# Edits to a minibinder against an SRPBCC family protein

An asparagine in a loop between two strands marked one edge of the site on the target, an SRPBCC family protein. Beside it lay a helical surface rich in alanine and glycine, against which a 73-residue minibinder placed its second helix. All structures and binding outcomes described here came from computation rather than experiment.

Target sequence: MDEDYGVTGAHTEVELLVDLTVDELWAAITDLSRLGEWSPECPYAAWLDGWTAPQVGARYEARNRFPNGLVTHVLCVVTAADPPYAFGWDVYGGDPETHEPFATWRYNLRPAVRPDQTVVRQSFTHGPGDSGARAAVRADPANATAILQGRLDQLRRNMKTTIGAMVCDVGRVRTEPA

Starting binder sequence: SHEERVELFIELLRKLKNSDNPDLQLSFPFTLGIAYTLVGAKGPADDYEPFANLSDEELDEFIEGMQEALAEA

Structure prediction before any mutation:
């Protein structure tokens, strides 16, 4: 526990008002084939084992590219799927039957005052599993707080960039009111 | 050679550590943590001697990624 350096349970989130309906944003969020077009960190994601859509227990894989150029492979298990309002997943560095998740992600969507707008909240919580962040703080424990806060800041920037790119692309192709 | 790879890897780690770009600075402890894990060593962050035990393939992957990242900054 003392060697955790506050990594387990570390949390960050963004909340944005966007110019898409809840259904439009839901469709973008759950379209894994397009995630790599929007995410600075995740160039690839795909459903596994015959899954094609978000359901609790559905599995998908992802590859993440980091600023140092390294690529990691993760397994994701859907933990919440209440279309079009909630989509959540846990992230594993290996088989979920033998590994703890190292990350829990959630999207929560609600209609804004205007029906063509959505309030989207995306959150990250670091789980008990092994991760790059855990390895980093163990390698340099004197700077653990700065490392962890730096990663949480980076994640918030990545979340905003991803959501912004989704909104830009989806808004561009829809018919605008005259 | 292997020794040249290790020397270059360590040089690139120092460039990440000293970068003015916060994402590159953050990459220093992340790269360090991954490298220690691969060679089965533990910190603290000022001991690079165990990285002689990285394979040429591991070193080439790190070096390519770090050089590309530093060139973009």
């Amino acid at each position: 526990m003392d060697e955790d350096y506050g990594v387990t349970g570390a949390h960050t989130e963004v909340e944005l008002l966007v110019d898409l309906t809840v259904d439009e944003l839901w469709a973008a969020i759950t379209d894994l084939s397009r995630l790599g077009e929007w995410s600075p960190e995740c160039p690839y994601a795909a459903w596994l084992d015959g899954w094609t859509a978000p359901q609790v227990g559905a599995r998908y894989e992802a590859r993440n590219r980091f600023p140092n150029g390294l690529v990691t492979h993760v397994l994701c298990v859907v933990t919440a799927a209440d279309p079009p309002y909630a989509f959540g997943w846990d992230v594993y560095g290996g088989d979920p039957e033998t590994h703890e998740p190292f990350a829990t992600w959630r999207y929560n969507l609600r209609p804004a005052v205007r029906p063509d707008q959505t309030v989207v909240r995306q959150s990250f919580t670091h789980g008990p599993g092994d991760s790059g962040a855990r390895a980093a703080v163990r390698a340099d424990p004197a700077n653990a707080t700065a490392i962890l806060q730096g990663r949480l800041d980076q994640l918030r920037r990545n979340m905003k960039t991803t959501i912004g790119a989704m909104v830009c692309d989806v808004g561009r192709v829809r018919t605008e009111p005259a | 050679s292997h020794e040249e790879r290790v020397e270059l890897f360590i040089e690139l780690l120092r460039k990440l550590k000293n970068s003015d770009n916060p994402d590159l600075q953050l990459s220093f402890p992340f790269t360090l943590g991954i490298a220690y894990t691969l060679v089965g060593a533990k910190g603290p962050a000022d001991d690079y001697e165990p990285f002689a035990n990285l394979s040429d393939e591991e070193l080439d992957e790190f070096i390519e990624g770090m050089q590309e990242a530093l060139a973009e900054a």

Each step edited the template, meaning the best binder up to that point.

## Step 1: S27R and G43Y

Binder S27, in helix 2, rested against that asparagine, target N68, while loop residue G43 had no steady partner. The predicted effect on binding was essentially nil, and the template was kept. R27 reached target P67 and hydrogen-bonded to the N68 backbone, and Y43 met target R138 and A139. Losses elsewhere, including binder T31's hydrogen bond to target N68, may have offset these gains.

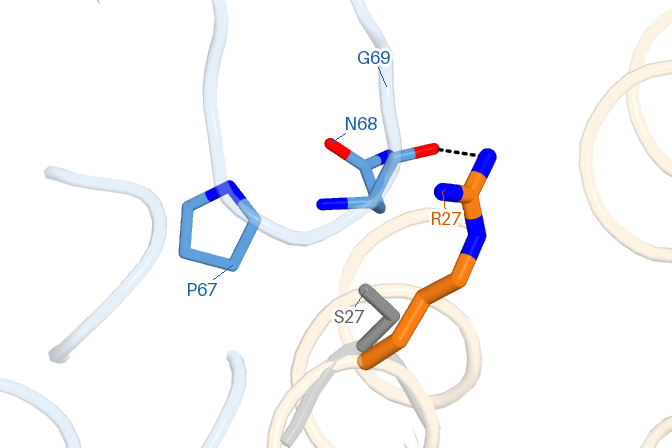
S27R near target P67, N68 and G69, with the old side chain gray, the new one orange and target residues blue. Dashes in these pictures mark polar contacts in a single prediction; only those that persist from model to model count as bonds in the text.

## Step 2: L26A and F30Y

In helix 2, binder L26 lay against target I147, G150, R151 and Q154, and binder F30 against target G132, A133, A136 and R151. The variant was modelled as a far looser binder than the template and was dropped. Y30 added a hydrogen bond to the target I147 backbone, but A26 made no steady contact, and binder D23 lost its polar links to target Q154 and R157. Lost leucine packing was a plausible cause, although the added hydroxyl could also have contributed.

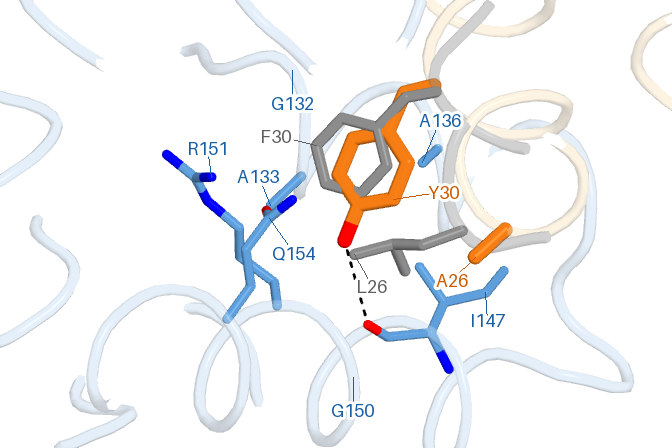
L26A and F30Y beside target G132, A133, A136, I147 and R151.

## Step 3: L8K and T37E

Binder L8, in helix 1, had no steady target contact, and T37, in helix 2, grazed target A135. Next to the template, the variant was predicted to bind better, and both edits were carried forward. K8 stayed off the interface, while E37 settled against target A135. The glutamate may have suited the positive charge of nearby target R138, but neither edit was tested alone.

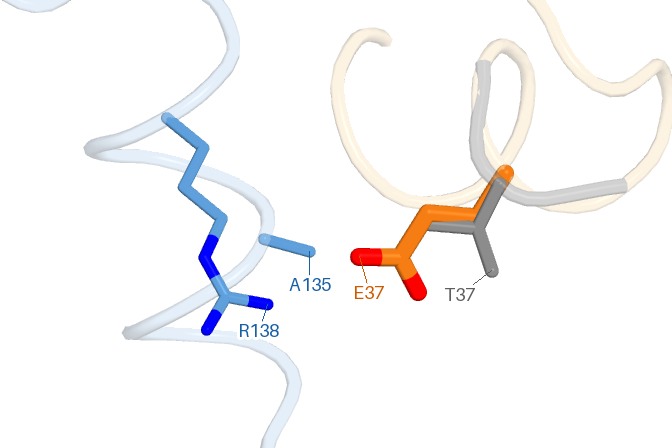
T37E beside target A135 and R138.

## Step 4: S27D and E61G

Binder S27 now only brushed target P67 and N68, and E61, in helix 4, brushed target L70. Computed binding fell below that of the template, which was retained. D27 leaned on target P67, G61 skimmed target N68 and G69, and binder Y36 left target A139. A carboxylate beside the loop or a helix-weakening glycine could have been responsible.

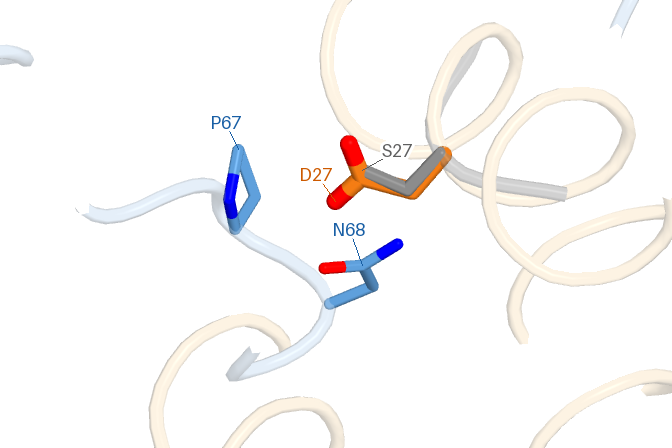
S27D beside target P67 and N68.

## Step 5: F30E and F62M

Binder F30 covered the target patch of G132, A133 and A136, whereas F62, in helix 4, had no lasting contact. The edits greatly reduced predicted binding and were discarded. The binder could not be placed reliably, so no new contacts could be assigned. Burying a charge on that nonpolar patch was probably costly, though the methionine's share was unknown.

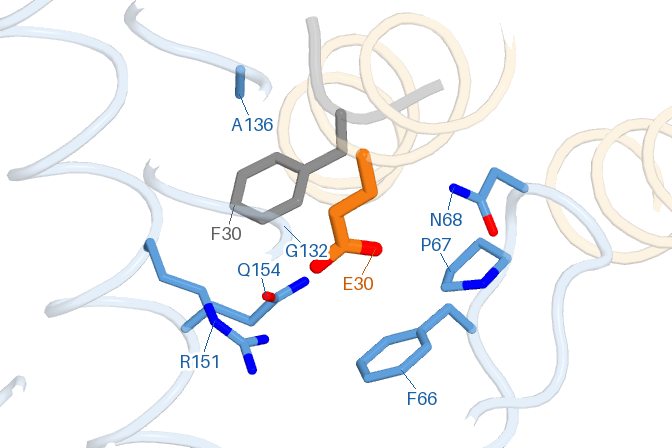
F30E, laid onto the earlier design's pose, among target F66, N68, G132, A136 and R151.

## Step 6: F62N

Binder F62, still without a steady partner, was edited alone. The result was a looser predicted binder, and the template stood. N62 touched target L70 and V71 and hydrogen-bonded to the V71 backbone, but the pose shifted, separating binder D23 from target Q154 and R157, and binder L26 from target G150. The phenylalanine may have supported the binder's fold and thereby its seating.

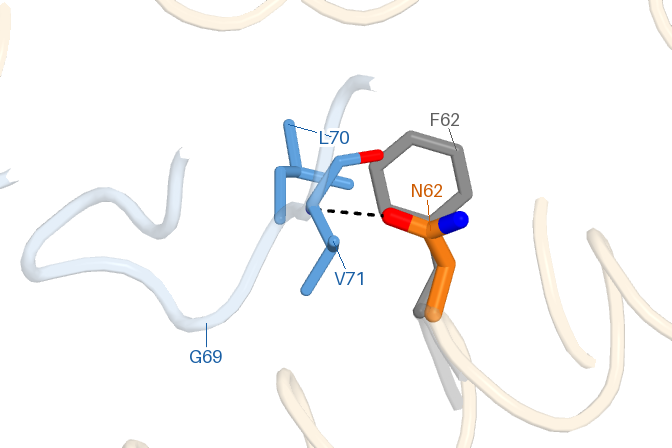
F62N near target G69, L70 and V71, with the old binder laid onto the new pose.

## Step 7: Y36V and M66Y

Binder Y36, in helix 2, sat against target A139, and M66, in helix 4, lightly touched target N68. Compared with the template, the variant was expected to bind worse and was set aside. V36 kept target A139, Y66 pressed on target N68, and the binder loop traded target D140 for P141 and the A139 backbone. These contacts did not explain the decline.

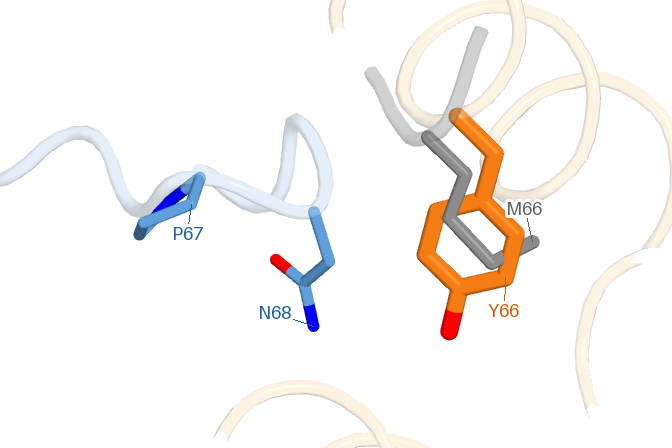
M66Y beside target P67 and N68.

## Step 8: L26Y and F30V

Binder L26 spanned target I147, G150, R151 and Q154, next to binder F30 on the glycine and alanine patch. Modelled binding was weaker than the template's, so neither edit was kept. Y26 reached target P67 and hydrogen-bonded to the A133 backbone but gave up G150 and Q154. V30 retained only target G132. The tyrosine may have partly filled the space vacated by the phenylalanine without restoring the original fit.

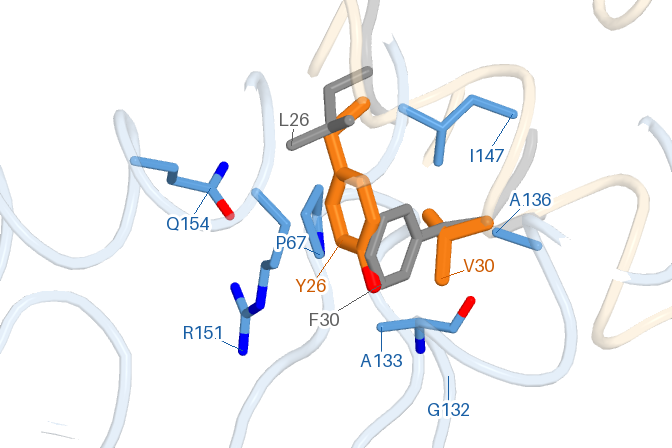
L26Y and F30V among target P67, G132, A133, I147 and R151.

## Step 9: F62Q and M66V

Binder F62 lacked a stable contact, and M66 grazed target N68. Together the edits reduced predicted binding, leaving the template unchanged. Q62 hydrogen-bonded to the target V71 backbone, and V66 met target L70. As with F62N, the pose shifted and binder D23 and L26 lost contacts, suggesting that an amide here drew the binder away from the target's helical surface.

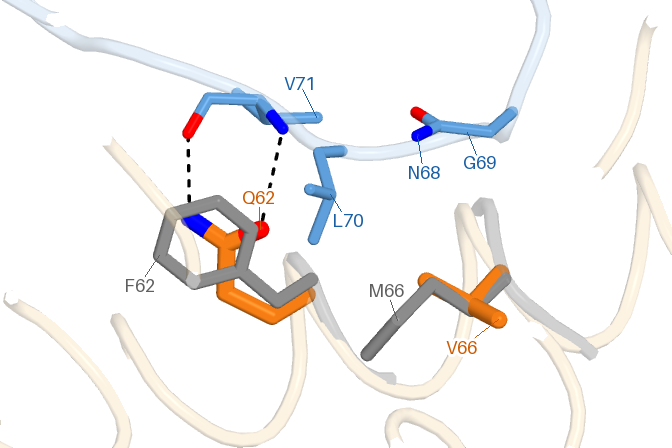
F62Q and M66V near target N68, L70 and V71, with the old binder laid onto the new pose.

## Step 10: L26Y and M66W

Binder L26 lay along the target helix bearing I147 and Q154, and binder M66 just reached target N68. The variant was computed to be a much looser binder than the template and was rejected. No dependable pose emerged. Two enlarged side chains may have crowded the interface, but their effects could not be separated.

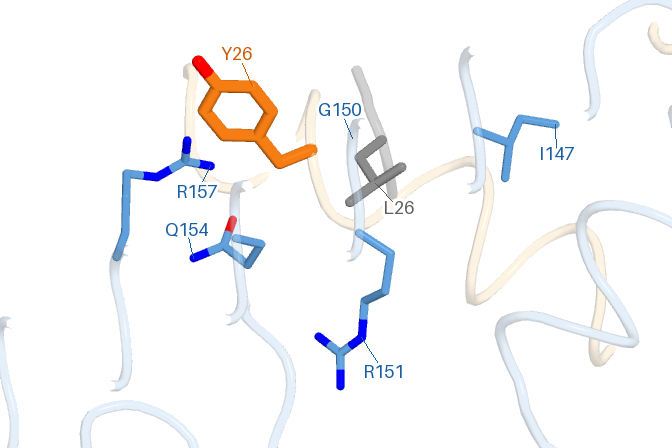
L26Y beside target I147, G150, R151, Q154 and R157.

## Step 11: F30S

Binder F30, which contacted target G132, A133, A136 and R151, was replaced on its own. Beside the template, the variant was predicted to bind far worse, and it was not kept. S30 only skimmed target N68, G132 and A136, and a new salt bridge from binder E68 to target R65 did not compensate. The target's small residues probably left a hollow that the ring filled and serine could not.

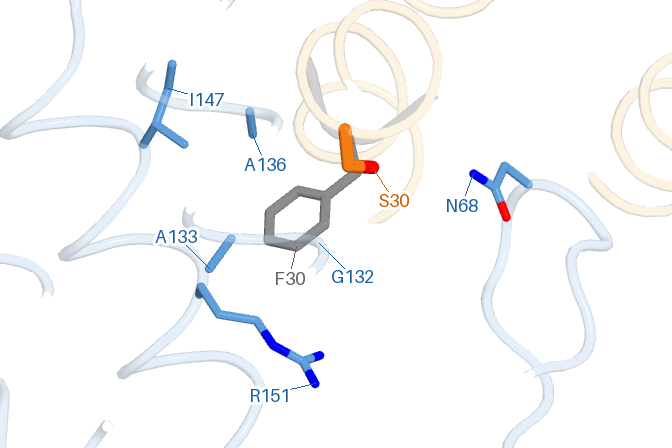
F30S among target N68, G132, A133, A136 and R151.

## Step 12: Y36H

Binder Y36 rested on target A139. With histidine there, computed binding surpassed that of the template, and the edit was carried forward. H36 had no steady contact itself, but binder S27 gained a hydrogen bond to the target P67 backbone, and binder I34 and P44 met target G132 and P141, respectively. The smaller ring may have let its neighbours settle closer.

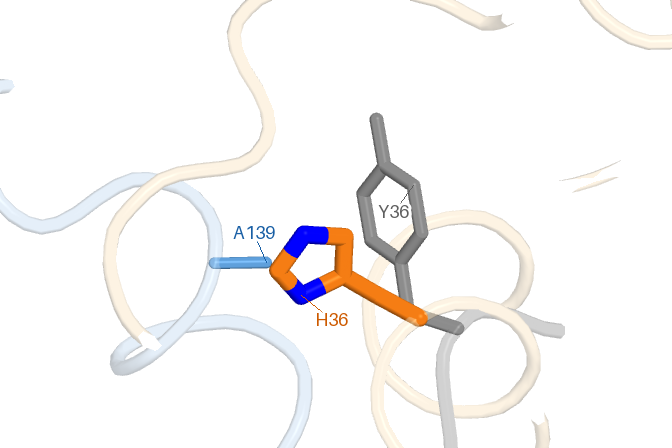
Y36H beside target A139.

## Step 13: T31S and A69V

Binder T31, in helix 2, hydrogen-bonded to target N68, and A69, in helix 4, grazed target P67. The edits improved predicted binding and entered the template. S31 kept the hydrogen bond, and both new residues nestled against target N68. Binder L26 and F30 gained target P67, with F30 also reaching target F66. A closer fit around this loop apparently outweighed the loss of binder D23's polar links.

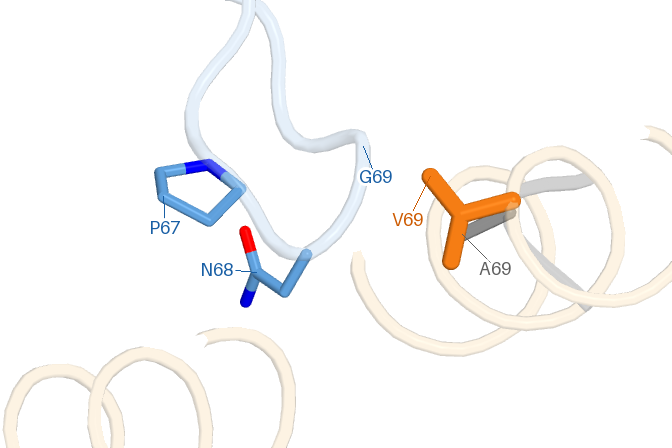
A69V beside target P67, N68 and G69.

## Step 14: A45L

Binder A45, in a loop, shared a backbone hydrogen bond with target A139. The leucine variant was modelled as a looser binder than the template and was dropped. L45 made only glancing contact with target A139, so its bulk may have pushed the two backbones apart.

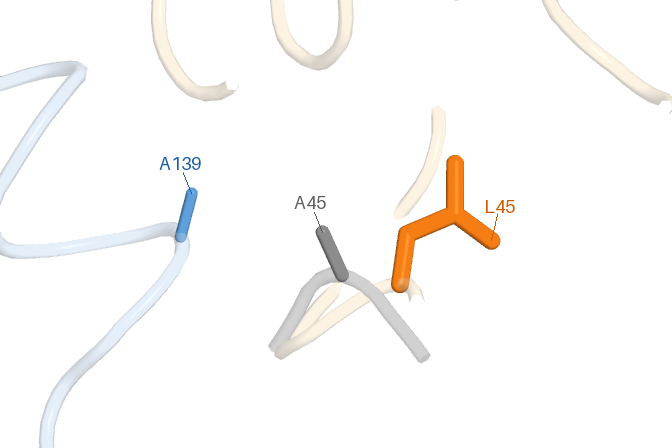
A45L beside target A139.

## Step 15: S27A and P29A

Binder S27 hydrogen-bonded to the target P67 backbone and touched N68, while binder P29, also in helix 2, lay against target I147. Relative to the template, the variant was predicted to bind better, and both edits were adopted. A27 and A29 kept target N68 and I147, respectively, and binder D23 regained its salt bridge with target R157. The alanines may have steadied helix 2, although neither was tested separately.

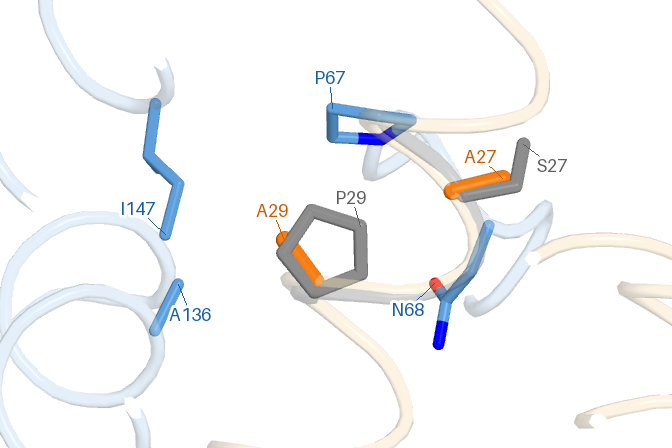
S27A and P29A near target P67, N68, A136 and I147.

## L8K, S27A, P29A, T31S, Y36H, T37E and A69V combined

The best design carried these seven edits. It had a confidently modelled interface and was predicted to bind far better than the starting binder.

Final binder sequence: SHEERVEKFIELLRKLKNSDNPDLQLAFAFSLGIAHELVGAKGPADDYEPFANLSDEELDEFIEGMQEVLAEA

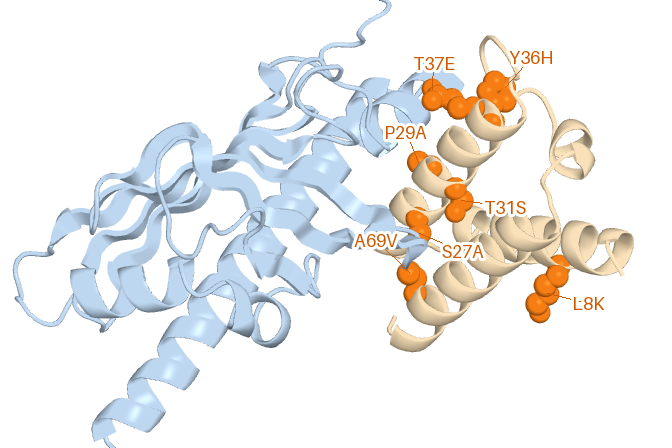
The final complex, with the target pale blue, the binder pale orange and side chains that differ from the start as orange spheres.

The predictions favored a nonpolar core on binder helix 2, with phenylalanine at 30 over target G132, A133 and A136, and leucine at 26 along target I147 to Q154. Evidence was firmest for F30, since L26 was never edited alone. Around this core they favored small binder residues at 27, 29, 31 and 45, histidine at 36 and valine at 69, with binder S31 and the M66 backbone hydrogen-bonded to target N68. In the final model, acidic binder residues paired with target arginines: D23 with R157, E37 with R138, and E68 and E72 with R65.

The predictions disfavored shrinking binder F30, putting an amide at 62 or adding bulk at 45. Every paired edit that replaced L26 or M66, or put an acid at 27 or 30, also fared poorly. New hydrogen bonds did not rescue variants that gave up the central packing.